The target is the HICA protein.

Target sequence: MSEEQDQLYEKLKRNLGNPKFKDVEEALVKHGFRLEQNSGKATHFTISCDVPNFFGPFDNRTIVKHSKNLIPPYGKRALSYIERMRNL

Starting minibinder: MSLFEEKLEKVLELVREEAKELDPEDEDFENKVYYIAVKVVKKIIPQLSEDEVDQLAEFLALKIMGDMTPEDEENYEKLLKYLEKVVDNQ

Here is the predicted structure of the unmutated complex.
Amino acid sequence: MSEEQDQLYEKLKRNLGNPKFKDVEEALVKHGFRLEQNSGKATHFTISCDVPNFFGPFDNRTIVKHSKNLIPPYGKRALSYIERMRNL
Amino acid sequence: MSLFEEKLEKVLELVREEAKELDPEDEDFENKVYYIAVKVVKKIIPQLSEDEVDQLAEFLALKIMGDMTPEDEENYEKLLKYLEKVVDNQ
């Protein structure tokens, strides 16, 4: 893992009580994910990546953004996927 | 109506009532609704694990914001069916 990957991961982990969308996005992108805005609902973003079979059928890949501050589940969700990627 | 459905209806009622005191233009409004939902779910359905509370509170915040897509509704319904088994089989 790069030093920047470690720094972004730790920053997100420290701020899980009030995660910032920018911090979640930067951490995800640096770890090889894409965060794509839904064409039909602008507040909704979908987490994806190019690793085959990375997500299971029960994985929630949605992040909802109404402001720069996200609810804690979205930070926790992003951190969980980053951890899964780091352990591949 | 199942026991879980009765508890869920009460949770929604209480969260909506408490959220009336919030400023909907607050940039932290959704976060405040979420934490209200966490508190209320823990009080009304104390047998849920921390992870189960967090998952339910996520969807309650989306529902109160009026911001659920069809995919969110599908995920919410799956969660509710699971939680109904957790609560009703205790």
């Amino acid at each position: 893992m790069s030093e920047e990957q470690d720094q972004l991961y730790e920053k997100l982990k420290r701020n899980l009580g009030n995660p910032k969308f920018k911090d979640v996005e930067e951490a995800l992108v640096k770890h090889g994910f894409r965060l794509e805005q839904n064409s039909g609902k602008a507040t909704h973003f979908t987490i994806s990546c190019d690793v085959p079979n990375f997500f299971g059928p029960f994985d929630n890949r949605t992040i909802v953004k109404h402001s720069k501050n996200l609810i804690p589940p979205y930070g926790k969700r992003a951190l969980s996927y980053i951890e899964r990627m780091r352990n591949l | 109506m199942s026991l879980f459905e009765e508890k869920l209806e009460k949770v929604l009622e209480l969260v909506r009532e408490e959220a009336k005191e919030l400023d909907p233009e607050d940039e932290d409004f959704e976060n405040k609704v979420y934490y209200i939902a966490v508190k209320v779910v823990k009080k009304i359905i104390p047998q849920l694990s921390e992870d189960e509370v967090d998952q339910l509170a996520e969807f309650l915040a989306l529902k109160i914001m009026g911001d659920m897509t069809p995919e969110d509704e599908e995920n919410y319904e799956k969660l509710l069916k699971y939680l109904e088994k957790v609560v009703d089989n205790q």

All structures and outcomes here are computed predictions, with nothing measured in the lab.

In round 1, the binder bearing tyrosine in place of Phe29 is predicted to stick to the target better than the starting design. Neither ring makes steady contact from this spot in helix 2, and binder Asn31 loses its hydrogen bond to the backbone of target Leu70, so the contacts do not explain the gain. Tyr29 is carried forward.

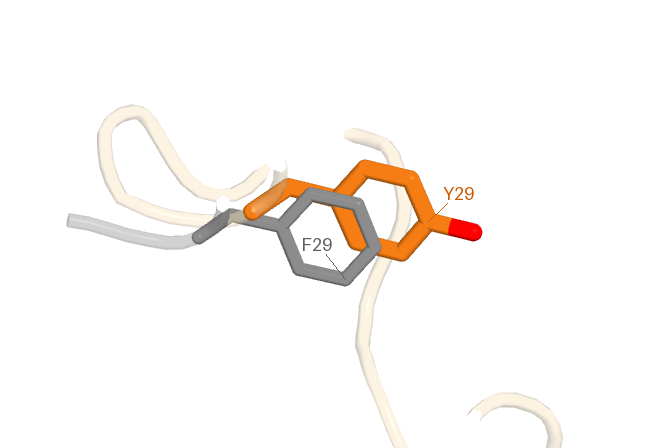
Tyrosine in place of binder Phe29, with the old side chain gray and the new one orange; target residues, blue in other close-ups, are too distant to appear. Only one of the repeated predictions is pictured each time, with dashes for its possible hydrogen bonds; the text follows the consensus of the predictions, so the two can differ.

Round 2 combines arginine in place of Glu30, tyrosine in place of Asn31, isoleucine in place of Leu62 and threonine in place of Glu71. The complex is predicted to bind far less tightly than the best design so far. The original residues at 30, 31 and 62 lie against target His66, Ile71 and Val64, but the variant cannot be placed reliably, and no single mutation can be blamed.

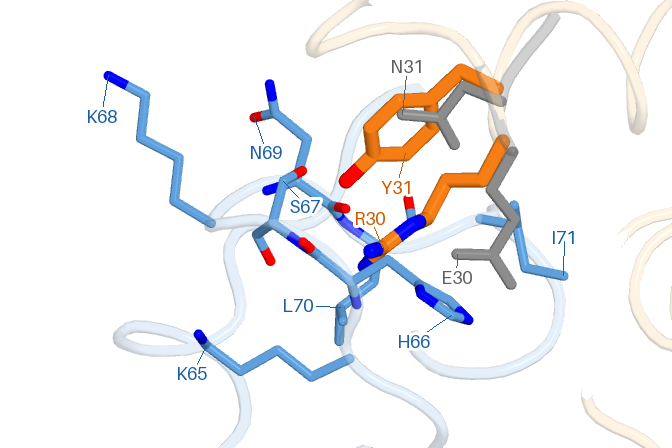
Arg30 and Tyr31 laid onto the earlier design's pose, beside target Lys65 through Ile71.

With glutamate in place of Asp67, in round 3, the modelled interface becomes much weaker. Aspartate in this binder loop forms a salt bridge with target Lys41 and a hydrogen bond with His66. Glutamate keeps both and adds contacts with target Thr43, His44 and Val64, which leaves the loss unexplained. Its extra methylene may fit the loop poorly. Asp67 stays.

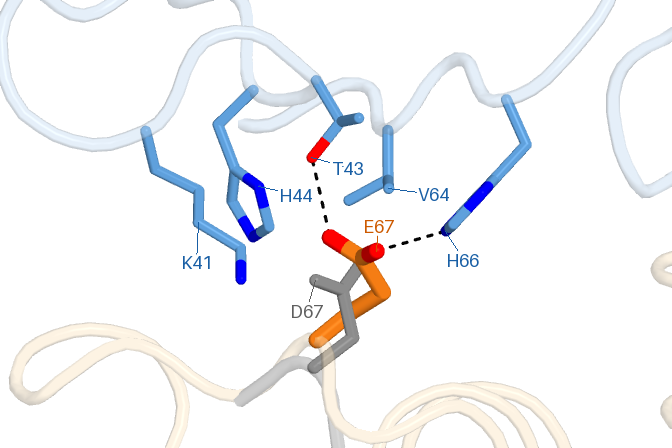
Glutamate in place of binder Asp67, with target Lys41, Thr43, His44, Val64 and His66.

Round 4 examines glutamine in place of Asn31, alanine in place of Met65, glutamine in place of Asp67 and aspartate in place of Pro70. The result is a large loss in predicted binding relative to the best design so far. Ala65 gives up methionine's packing against target His66, and neutral Gln67 trades the salt bridge to target Lys41 for a hydrogen bond. Gln31 loses a hydrogen bond to the backbone of target Ile71, while position 70 stays clear of the interface. Their separate effects are unknown, and the set is dropped.

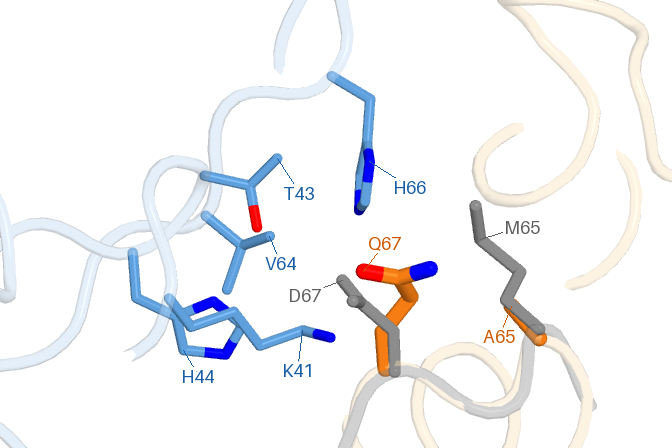
Binder Gln67 and Ala65, with target Lys41, Thr43, His44, Val64 and His66.

Round 5 puts methionine in place of Tyr82. Judged against the best design so far, its predicted hold is about the same. Neither side chain makes steady contact with the target from helix 4, which fits the indifference. Tyr82 is retained.

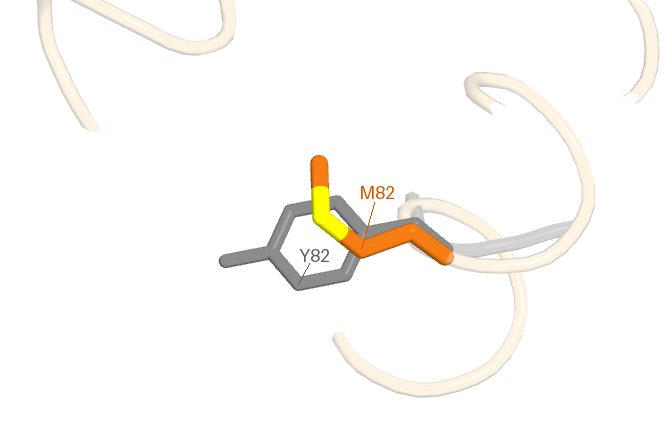
Methionine in place of binder Tyr82, with no target residue near enough to draw.

For round 6, the model suggests that asparagine in place of Asp67 leaves affinity far lower than before. The neutral amide hydrogen-bonds to target Lys41, but the salt bridge and the hydrogen bond to target His66 are gone. Since glutamate keeps the charge and asparagine keeps the size, the position seems to need both together. Asp67 again stays.

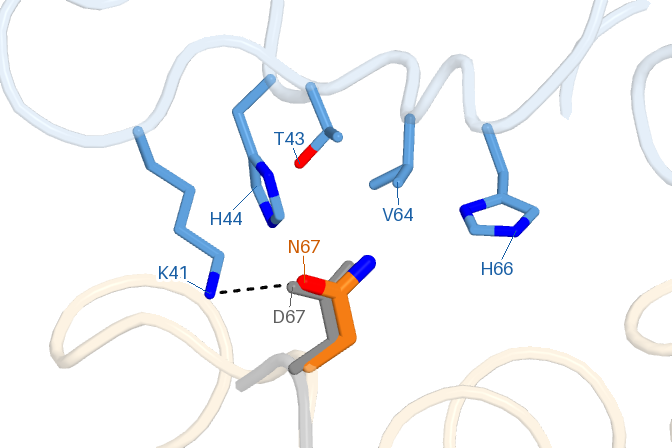
Asparagine in place of binder Asp67, with target Lys41, Thr43, His44, Val64 and His66.

In round 7, the binder bears glycine in place of Asp28, proline in place of Glu58, isoleucine in place of Leu62 and valine in place of Asp67. It is predicted to stick far worse than the best design so far, and no dependable pose emerges. The mutations remove the acids that pair with target Arg77 and Lys41, and proline could disrupt helix 3, but these possible causes cannot be separated.

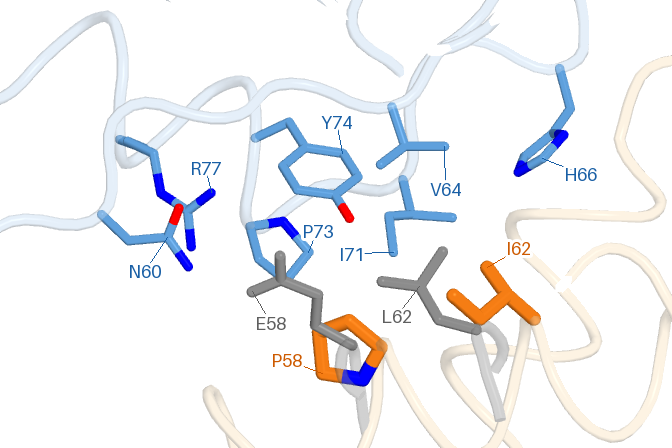
Binder Pro58 and Ile62, with target Asn60, Val64, His66, Ile71, Pro73, Tyr74 and Arg77.

In round 8, the complex with aspartate in place of Glu71 is predicted to bind less tightly than the best design so far. Glutamate only grazes target Thr62 from helix 4, and the shorter acid makes no steady contact. So small a difference explains little, though aspartate is also generally less suited to helices. Glu71 remains.

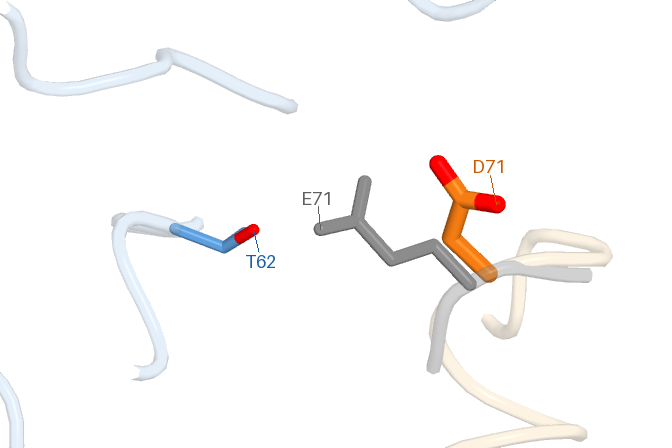
Aspartate in place of binder Glu71, beside target Thr62.

With valine in place of Leu62, in round 9, the computed interface becomes weaker. Leucine reaches from helix 3 to pack against Val64 on a target strand, whereas valine merely brushes Val64 and Tyr74. This hydrophobic contact appears to need the longer side chain, and Leu62 is kept.

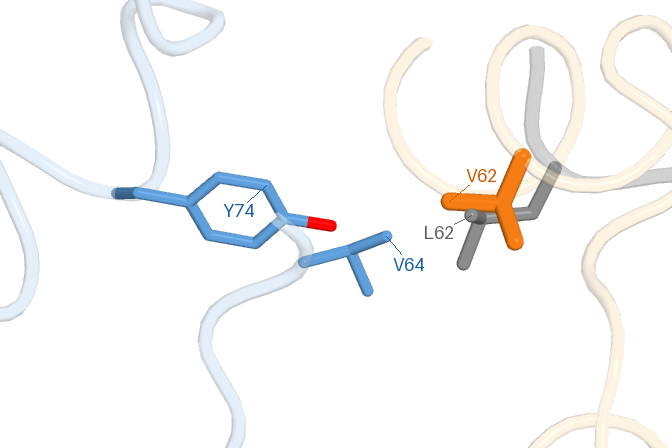
Valine in place of binder Leu62, with target Val64 and Tyr74.

Round 10 examines phenylalanine in place of Leu22, glutamine in place of Asn31, phenylalanine in place of Tyr34 and leucine in place of Asp72. The result is a gain in predicted binding over the best design so far. Leu72, in helix 4, exchanges a hydrogen bond to target His44 for packing on Thr62. Gln31 hydrogen-bonds to the target backbone at Asn69 instead of Ile71. Phe34 covers target Ile71, Pro72 and Pro73 just as tyrosine does, and position 22 stays away from the interface.

Elsewhere, binder Glu58 gains a hydrogen bond to target Asn60. Binder Asp67 settles against target His44 and loses its salt bridge to Lys41, so that pairing is apparently dispensable in this design. No mutation can be credited alone, and all four are carried forward.

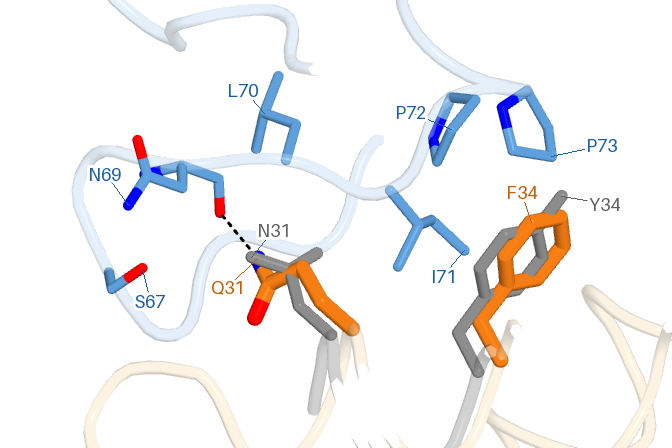
Binder Phe34 and Gln31, with target Ser67 and Asn69 through Pro73.

Round 11 puts lysine in place of Glu30, in helix 2. Judged against the best design so far, its predicted hold is looser. Lysine keeps glutamate's packing on target Ile71, adds packing on His66 and hydrogen-bonds to Tyr74. Those additions do not account for a loss, but a positive charge may be unwelcome on this partly nonpolar patch. The mutation is dropped.

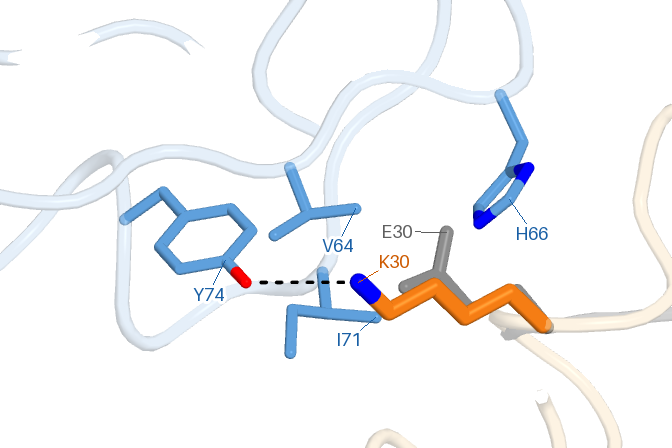
Lysine in place of binder Glu30, with target Val64, His66, Ile71 and Tyr74.

For round 12, the model suggests that leucine in place of Glu30 leaves affinity higher than before. Like lysine, it packs against both target His66 and Ile71, so the advantage probably comes from covering them without burying a charge. Binder Asp28 also picks up a hydrogen bond to target Ser67, and binder Gly66 a backbone hydrogen bond to target Lys41. Leu30 is carried forward.

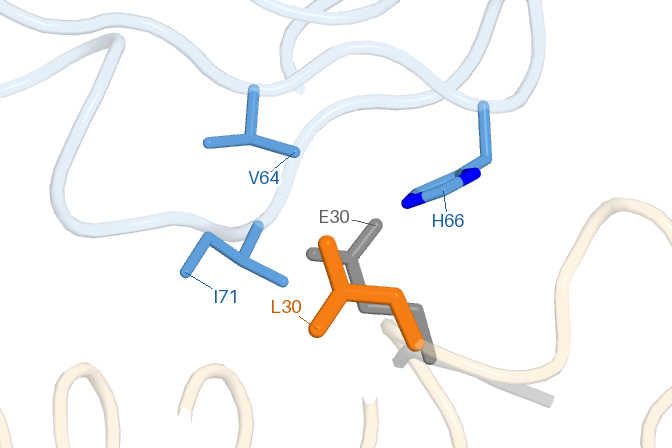
Leucine in place of binder Glu30, with target Val64, His66 and Ile71.

In round 13, the binder bearing asparagine in place of Asp28 is predicted to stick about as well as the best design so far. Both loop residues hydrogen-bond to target Ser67 and Asn69, neutral partners that seem not to require a charge. Asp28 is retained.

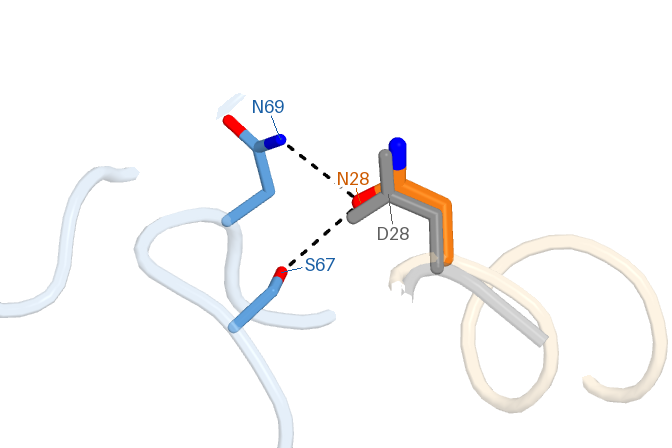
Asparagine in place of binder Asp28, with target Ser67 and Asn69.

Round 14 combines methionine in place of Phe34, leucine in place of Asp67, alanine in place of Glu71 and glutamine in place of Asn75. The complex is predicted to bind far less tightly than the best design so far. Met34 no longer covers target Pro72, Leu67 cannot hydrogen-bond to target His66, and Ala71 forfeits the salt bridge that glutamate now makes with target Arg61. Gln75 does gain a hydrogen bond to the backbone of target Pro57. Replacing Asp67 is a plausible cause, given earlier rounds, but it is not isolated here.

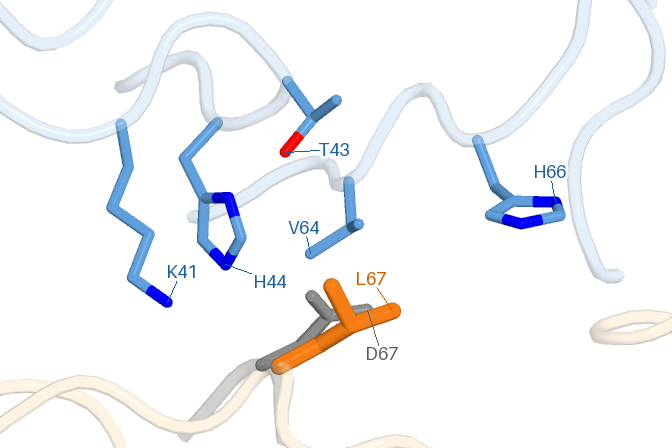
Leucine in place of binder Asp67, with target Lys41, Thr43, His44, Val64 and His66.

Round 15 brings leucine in place of Glu27, arginine in place of Glu58, alanine in place of Leu72 and glutamate in place of Lys78. The modelled interface becomes much weaker, and the binder's placement is uncertain. The original residues touch target Ser67, Arg77, Thr62 and Phe58, respectively. Arg58 would face target Arg77 with a like charge, though any of the mutations could contribute. None is kept.

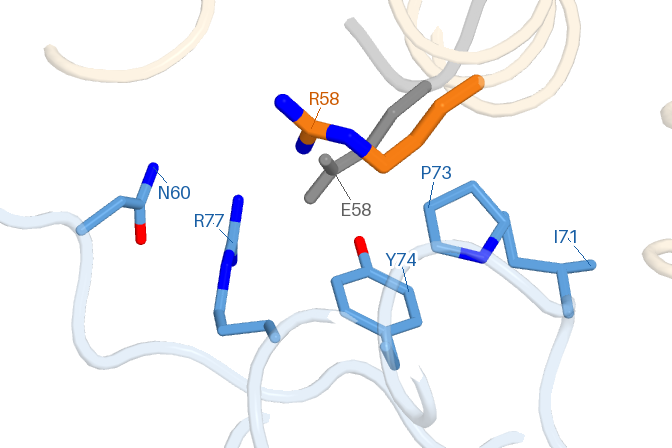
Arginine in place of binder Glu58, with target Asn60, Ile71, Pro73, Tyr74 and Arg77.

Round 16 examines leucine in place of Glu58, and the result is a loss in predicted binding relative to the best design so far. Leucine preserves the packing on target Ile71 and Tyr74 but cannot form the salt bridge with Arg77 or the hydrogen bond with Asn60. Binder Asp28 also loses its hydrogen bonds. The site appears to want an acidic tip as well as a carbon stem, so Glu58 stays.

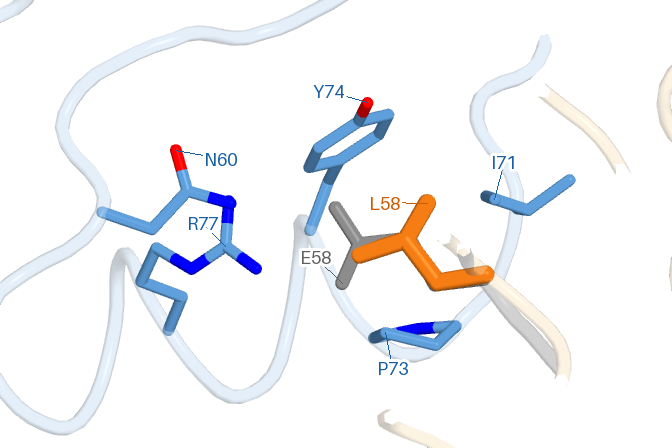
Leucine in place of binder Glu58, with target Asn60, Ile71, Pro73, Tyr74 and Arg77.

The best design overall comes from round 12 and carries Phe22, Tyr29, Leu30, Gln31, Phe34 and Leu72. It is predicted to bind far better than the starting design, with a confidently modelled interface.

Final sequence: MSLFEEKLEKVLELVREEAKEFDPEDEDYLQKVFYIAVKVVKKIIPQLSEDEVDQLAEFLALKIMGDMTPELEENYEKLLKYLEKVVDNQ

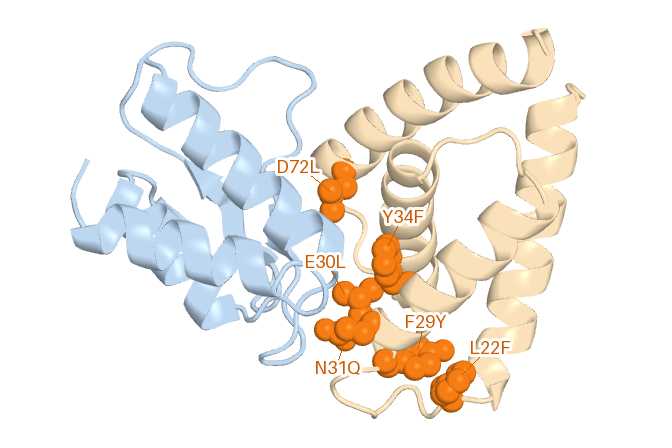
The whole final complex, with the target pale blue, the binder pale orange and side chains that differ from the start as orange spheres.

The predictions favor a binder that covers the target's Val64, His66 and Ile71 through Pro73 with nonpolar side chains. Single mutations support leucine at binder positions 30 and 62. Phe34, Tyr35 and Met65 extend that cover, and Leu72 rests on target Thr62, though their individual worth is untested.

Around this patch, the predictions favor precisely placed acids: aspartate at binder position 67 beside target His44 and His66, glutamate at 58 facing target Arg77 and Asn60, and glutamate at 71 near target Arg61. Binder position 28 accepts aspartate or asparagine against target Ser67 and Asn69. Tyrosine is preferred at 29 despite making no steady contact.

The changes to avoid are lengthening or neutralizing Asp67, removing the acid at 58, shortening Leu62 or Glu71, and putting lysine at 30. Extra contacts alone do not ensure better predicted binding.